The target is a hemerythrin-like domain-containing protein, and the sequence used here may represent a single domain of it. Its binding site is a largely helical surface formed by two stretches that lie far apart in the chain.

Target sequence: MDICELILSDHHEQRRMFAMLDDVAKDDTHALGALWKRLSTMLEVHAQGEEEIFYPELLKLGERLHDHAEIEETEDAIGDHNDIRDGILASQAAEVGSDAWWKGVNDAREANDEHMGEEEHEGLKEFREHVDLETRHRIGVAFAAYEAEHVDGVPIVDKDPEEYVKENS

Starting design, a 70-residue minibinder: SRPRIMLLADEFYALYQAQKAVHGYSDEAWYLFEDVADVYWDYDHGELDDEEAAEALREIIEQIEELLNQ

The two are predicted to dock like this:
């Protein structure tokens, strides 16, 4: 089990599920609600799992390499995770399928697309290059266990990016 | 279009899993997965249009197919 492969696998599933949501007829509010509930739960658990398991290890790598890029990347990721959470909360306050609901869904999608791109292009590449497979396996097992333990979701709680980095450095 | 790009990415992912099932973990297959991520990055940042992104993904699919068939 490789943490980098697990995160990429989740990103692929998230991209696929957003595409499924776009395929649903706009007046099929039952299907829209059901699919979005599953997708938003996955987004919440994935983001929290990264904050609990992956990003602390990325910060340790940055410290080991004397490289401050990992701090900025972590702060950007926490910010993007907060924007995903904000979009999900906005959608929950609106009627499924309404313009306000779609705004919340699309705000979450846009924040998630930015997050996935930055992570895939930067942090996952850096982590794979500098962290051996045995260590990536241990982190991957912890991440998989976290997601399995929280299959039903996690509380939606924003974190201050700078406070997060201080607490995990 | 975004839907076509997602269908190509699905095809790549299926081939990646098939390659891993047949040959096991491979750095070469992983670098192709990183190439897919770079296509998403370039597409999302306007460096590639829809047709360019689709063509880049087709080229990466050809490479993972070669790894699967070795």
């Amino acid at each position: 089990m490789d943490i980098c492969e697990l995160i990429l696998s989740d990103h692929h599933e998230q991209r696929r599920m957003f595409a499924m949501l776009d395929d649903v007829a706009k007046d099929d509010t039952h299907a829209l609600g059901a699919l979005w509930k599953r997708l938003s739960t996955m987004l919440e658990v994935h983001a929290q799992g990264e904050e609990e398991i992956f990003y602390p290890e990325l910060l340790k790598l940055g410290e080991r390499l004397h490289d401050h890029a990992e701090i900025e990347e972590t702060e950007d990721a926490i910010g993007d995770h907060n924007d995903i959470r904000d979009g999900i909360l906005a959608s929950q306050a609106a009627e499924v399928g309404s313009d306000a609901w779609w705004k919340g869904v699309n705000d979450a999608r846009e924040a998630n697309d930015e997050h996935m791109g930055e992570e895939e292009h930067e942090g996952l590449k850096e982590f794979r290059e500098h962290v051996d497979l045995e260590t990536r396996h241990r982190i991957g097992v912890a991440f998989a266990a976290y997601e399995a333990e929280h299959v039903d979701g996690v509380p939606i709680v924003d974190k201050d990016p700078e406070e997060y980095v201080k607490e995990n450095s | 279009s975004r839907p076509r790009i997602m269908l190509l990415a699905d095809e790549f992912y299926a081939l990646y899993q098939a390659q891993k099932a047949v040959h096991g973990y491979s750095d070469e297959a992983w670098y192709l997965f990183e190439d897919v991520a770079d296509v998403y990055w370039d597409y999302d940042h306007g460096e590639l249009d829809d047709e360019e992104a689709a063509e880049a993904l087709r080229e990466i699919i050809e490479q993972i197919e070669e790894l699967l068939n070795q």

One side of the site runs from target Asp2 to Ala19, the other from Asp113 to Arg136. Charged side chains abound, interspersed with nonpolar ones such as Cys4, Leu8 and Leu124. The binder faces this surface with two helices and their connecting loop. All structures and binding effects described here are inferred by computation, not observed in experiments. Each mutant is compared with the baseline, the best design up to that point, and a substitution is carried forward only if it improves on that design.

The first mutant is Tyr13Thr, in the binder's first helix, where the tyrosine hydrogen-bonds to target Ser9 and rests against Ser9 and His12. Predicted binding is reduced. The threonine cannot be placed with confidence, so its contacts are unknown, but a small polar side chain may be a poor replacement for the ring's nonpolar surface.

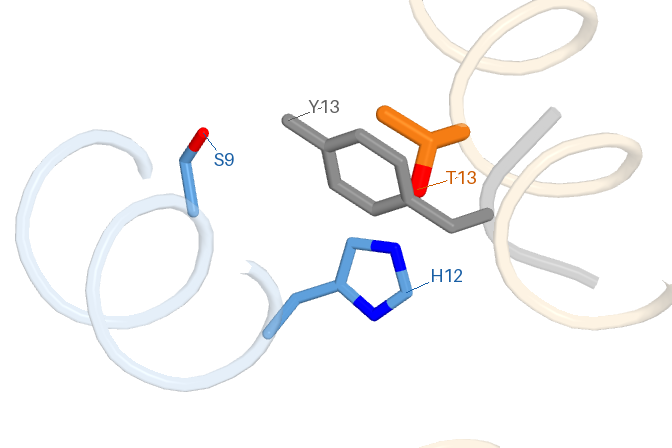
Tyr13Thr beside target Ser9 and His12, with the old side chain in gray, the new one in orange and target residues in blue. Here and below, any dashes link polar atoms that lie close in one sampled model; a bond that most other predictions lack is treated as absent in the text.

In the second helix, Glu34Tyr replaces a glutamate that lies against target Lys125. The prediction is essentially unchanged. Tyrosine touches the same lysine, while binder Asp38 loses its salt bridge to it and binder Tyr16 loses packing against target Glu5. Any benefit from the ring may be offset by these losses.

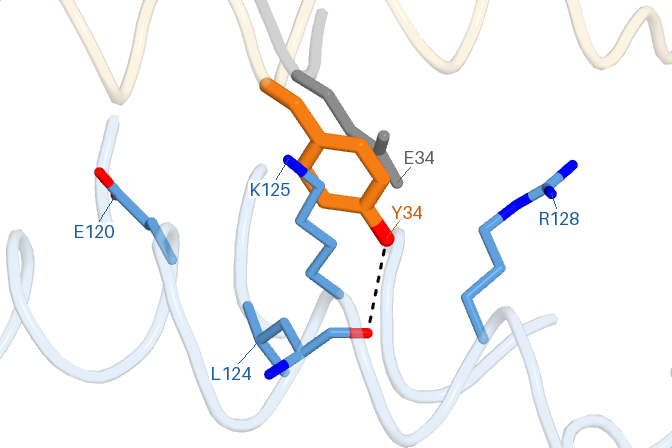
Glu34Tyr with target Glu120, Leu124, Lys125 and Arg128.

Met6Val shortens a first-helix side chain that leans on target Arg15. This mutant comes out ahead in the prediction and becomes the baseline. Valine contacts target Arg16 and Ala19 instead, and binder Arg2 gains a salt bridge to target Asp113, although it also approaches the like charge of Arg15. The compact residue may let this end of the helix settle more favorably.

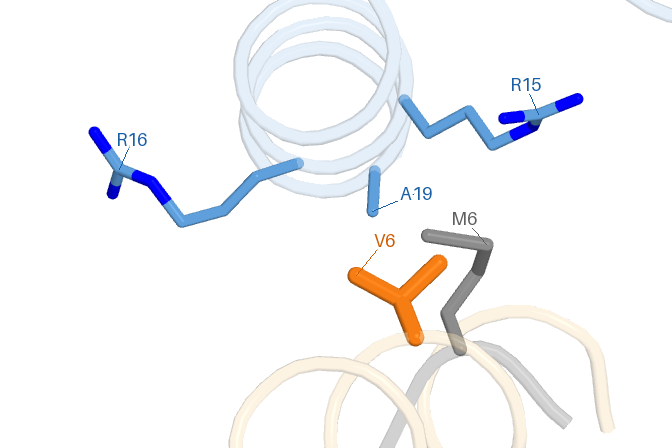
Met6Val with target Arg15, Arg16 and Ala19.

Ala37Ser adds a hydroxyl to a second-helix residue that abuts target Glu120. Predicted binding stays about the same. Serine keeps the contact and hydrogen-bonds to the glutamate, but binder Glu34 and Asp38 lose interactions with target Lys125, which may cancel the gain.

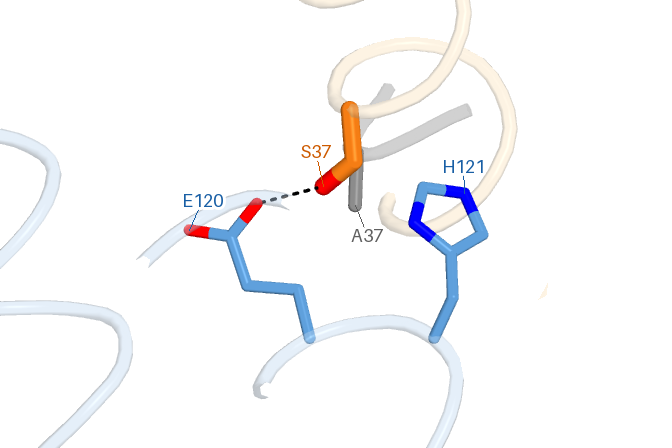
Ala37Ser with target Glu120 and His121.

Ala9Val enlarges a first-helix residue that only grazes target His12. The result is a far poorer predicted binder. Valine makes equally marginal contact, so the interface contacts do not explain the drop. A β-branched side chain may strain the helix here or crowd the binder's own fold.

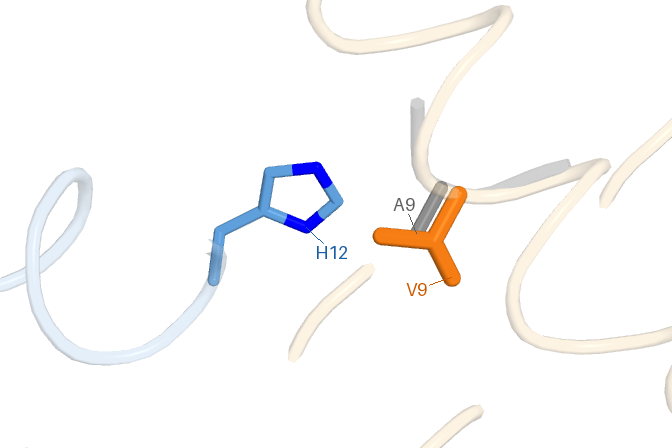
Ala9Val with target His12.

Ala37Arg puts a long, positive side chain in place of the methyl group that touches target Glu120. Predicted binding is sharply reduced. No reliable placement emerges for the arginine. Since serine is tolerated, the likely difficulty is a lack of room, which a neighboring opposite charge cannot remedy.

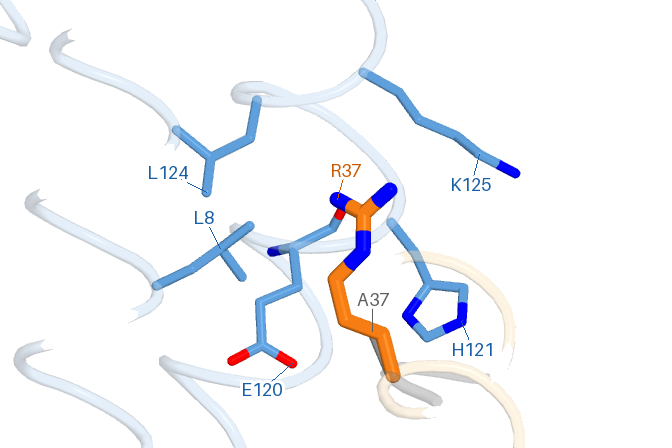
Ala37Arg with target Leu8, Glu120, His121, Leu124 and Lys125.

Asp38Glu lengthens a second-helix acid that hydrogen-bonds to target His121 and forms a salt bridge with Lys125. The mutant is about level with the baseline in the prediction. Glutamate retains the hydrogen bond and lies against the histidine but gives up the salt bridge, apparently an even trade.

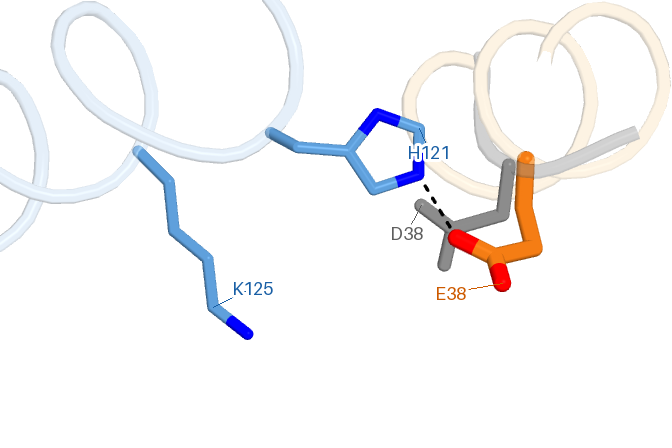
Asp38Glu with target His121 and Lys125.

Tyr13Val removes the first-helix ring that, in the current baseline, touches and hydrogen-bonds to target Ser9. Predicted binding is little changed, and tyrosine stays. Valine makes its contact with target His12. It resembles threonine in shape yet avoids that residue's penalty, suggesting that nonpolar contact matters more here than a hydroxyl does.

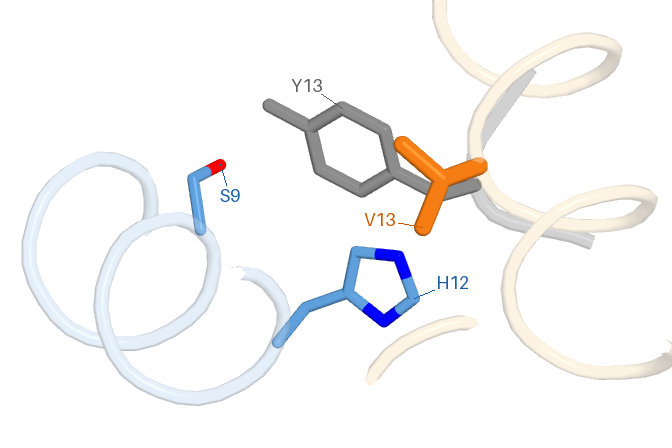
Tyr13Val with target Ser9 and His12.

In the binder's loop, Tyr25Phe takes the hydroxyl from a ring that rests on target Leu133. This mutant comes out behind in the prediction. Phenylalanine leaves Leu133 and merely brushes target Glu5 and Arg128. Among other shifts, binder Asp38 loses its salt bridge and binder Arg2 nears the like-charged target Arg109. The hydroxyl, which forms hydrogen bonds in the starting design, probably helps hold the ring at this polar edge.

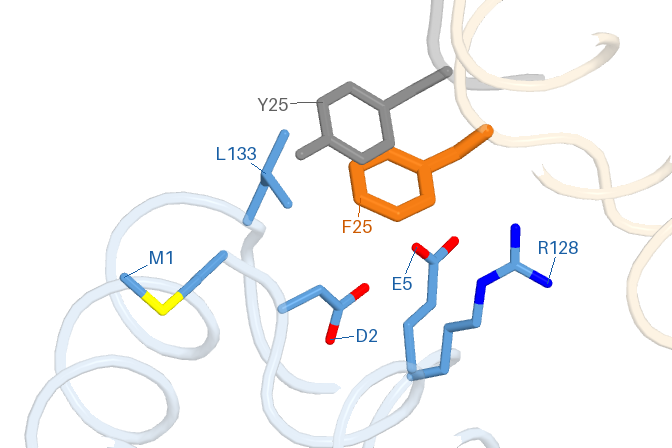
Tyr25Phe with target Met1, Asp2, Glu5, Arg128 and Leu133.

Lys20Tyr replaces a first-helix lysine that lies along target Glu5 and pairs with its charge. Predicted binding is reduced. Tyrosine still touches the glutamate but cannot form the salt bridge, which points to charge as the useful feature of this position.

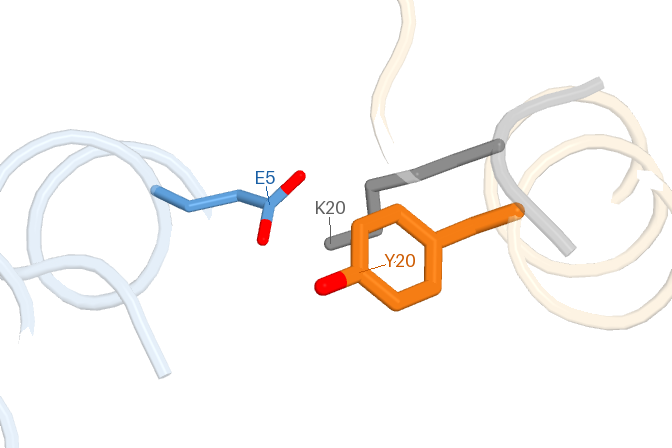
Lys20Tyr with target Glu5.

Asp10Ala trims a first-helix residue that sits against target His12 and hydrogen-bonds to it. The mutant is a poorer predicted binder. Alanine has no persistent contact with the target, so the cost most likely reflects the lost pairing of carboxylate and imidazole.

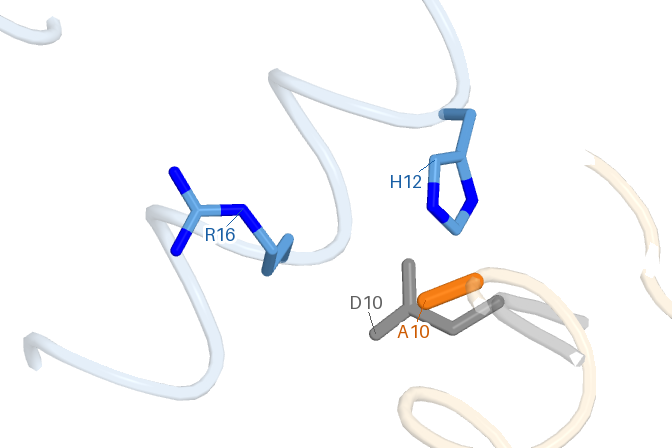
Asp10Ala with target His12 and Arg16.

Glu34Phe exchanges the second-helix glutamate beside target Lys125 for a nonpolar ring. Predicted binding is improved, and the substitution joins Val6 in the baseline. Phenylalanine reaches target Leu8, Leu124, Lys125 and Arg128, and binder Tyr31 also comes to rest on Arg128. The ring appears to bridge the two sides of the site, covering the leucines and the hydrocarbon stems of the basic residues.

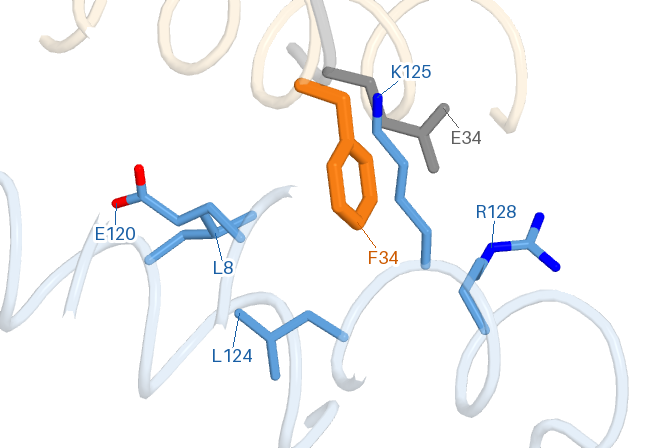
Glu34Phe with target Leu8, Glu120, Leu124, Lys125 and Arg128.

Phe34Tyr adds a hydroxyl to that ring where it sits among target Leu8, Leu124, Lys125 and Arg128. In the prediction, the mutant falls behind. Tyrosine hydrogen-bonds to the backbone of Leu124 and Lys125 but loses Leu8 and Arg128, and binder Tyr31 also parts from Arg128. Satisfying the hydroxyl seems to draw the ring out of its nonpolar seat, consistent with tyrosine's earlier failure to improve on glutamate.

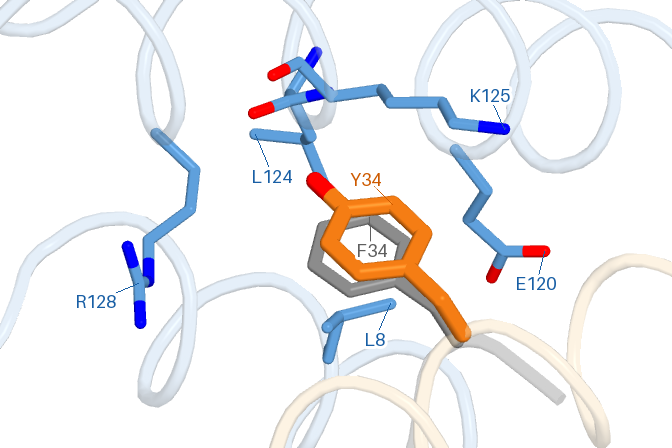
Phe34Tyr with target Leu8, Glu120, Leu124, Lys125 and Arg128.

Trp30Leu, one turn earlier in the second helix, replaces an indole that contacts target Cys4, Leu8 and Arg128. This mutant is a far better predicted binder and becomes the baseline. Leucine nestles against target Cys4 and Glu5. Around it, binder Lys20 gains packing against Glu5, binder Tyr25 hydrogen-bonds to target Arg136, and binder Phe33 reaches target Ser9. The smaller side chain plausibly allows its neighbors a closer fit.

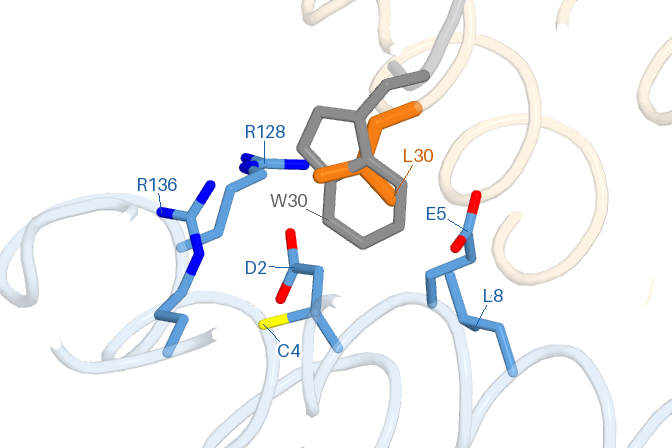
Trp30Leu with target Asp2, Cys4, Glu5, Leu8, Arg128 and Arg136.

Phe34Val shrinks the side chain that now spans target Cys4, Leu8, Leu124, Lys125 and Arg128. Predicted binding is reduced. Valine retains only Lys125, and binder Tyr31 loses a hydrogen bond to target Glu129, although binder Asp27 gains a salt bridge to target Arg136. Nonpolar character alone seems insufficient without the reach of the ring.

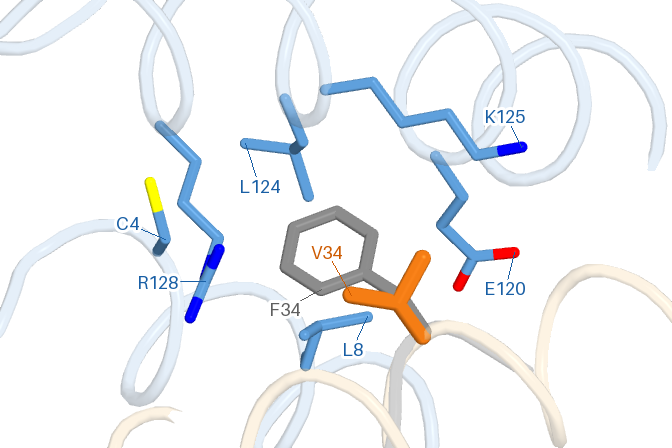
Phe34Val with target Cys4, Leu8, Glu120, Leu124, Lys125 and Arg128.

Farther along the second helix, Trp41His changes the residue covering target Gly117, Glu118 and His121. The prediction hardly moves, and tryptophan is retained. Histidine keeps Gly117 and His121 while losing Glu118, so a smaller ring appears to supply most of what this patch needs.

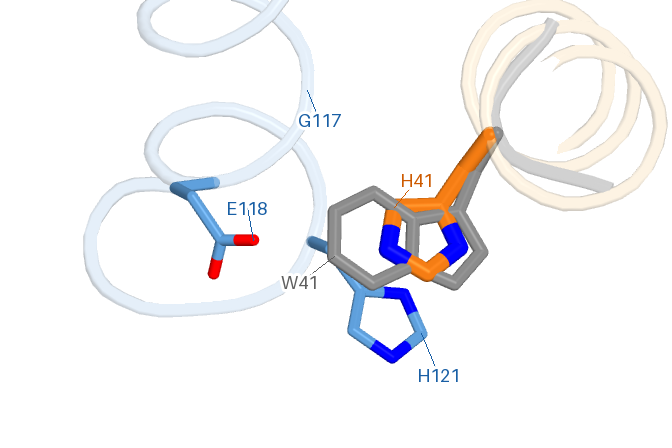
Trp41His with target Gly117, Glu118 and His121.

Phe33Trp enlarges a second-helix ring that lies over target Leu8 and Ser9. Predicted binding is effectively unchanged. Tryptophan keeps both contacts and adds target Glu5, but binder Leu30 loses its own contact with that glutamate. The extra bulk may simply redistribute the packing.

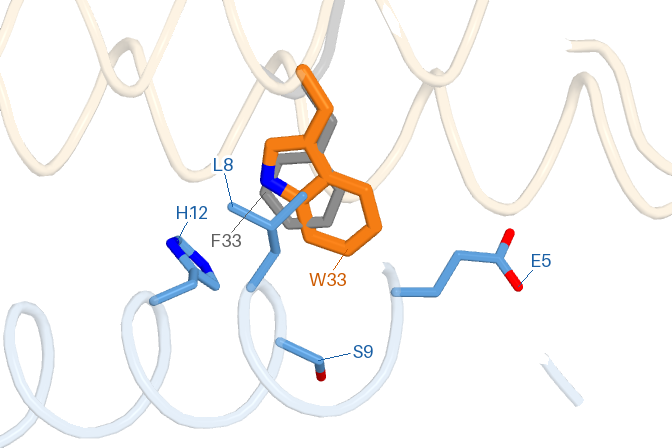
Phe33Trp with target Glu5, Leu8, Ser9 and His12.

Phe33Arg replaces the same ring over target Leu8 and Ser9 with a flexible cation. The mutant comes out behind in the prediction. Arginine still touches Leu8, forms a salt bridge with target Glu5, and hydrogen-bonds to Ser9 and the Glu5 backbone. However, binder Tyr13 loses packing against Ser9, as do binder Lys20 and Leu30 against Glu5. The new polar bonds probably fail to repay the disruption of these neighbors and the cost of removing water from the charge.

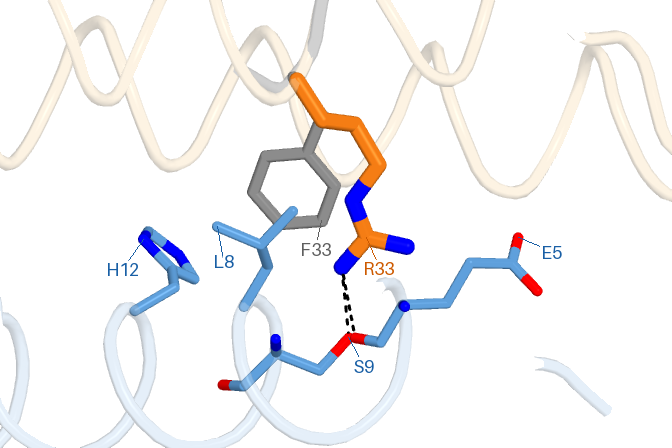
Phe33Arg with target Glu5, Leu8, Ser9 and His12.

The best design of the series combines Met6Val, Trp30Leu and Glu34Phe. It is a far better predicted binder than the starting design, and its interface is modelled with confidence.

Final sequence: SRPRIVLLADEFYALYQAQKAVHGYSDEALYLFFDVADVYWDYDHGELDDEEAAEALREIIEQIEELLNQ

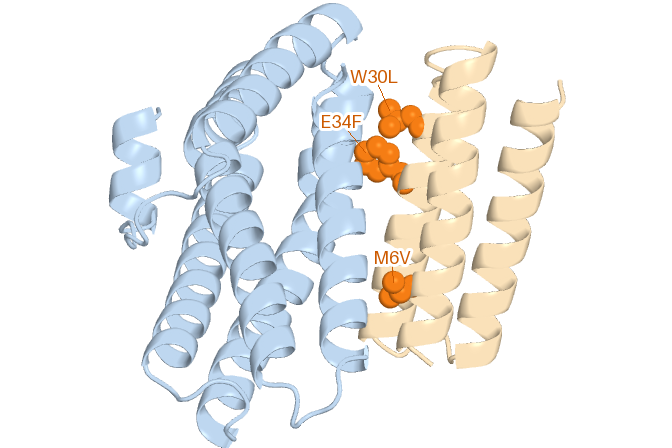
The final complex, with the target in pale blue, the binder in pale orange and the substituted side chains Val6, Leu30 and Phe34 as orange spheres.

For this target, the predictions favor a nonpolar center of well-matched size over target Cys4, Leu8 and Leu124. On the binder, that means leucine rather than tryptophan at position 30, an aromatic ring at 33, and phenylalanine at 34, where tyrosine and valine both fit less well. Compact valine is preferred to methionine at position 6. Around the center, the predictions favor keeping specific polar partners: binder Asp10 for target His12, binder Lys20 for target Glu5, and binder Tyr25 for target Asp2 and Arg136.

Other binder positions allow some choice, with tyrosine or valine at 13, either acid at 38, and tryptophan or histidine at 41. Small residues are favored at 9 (alanine) and 37 (alanine or serine), and the largest predicted penalties come from valine at the former and arginine at the latter. Threonine at 13 and arginine at 33 are also best avoided, as are added hydrogen bonds or salt bridges that come at the expense of the central packing.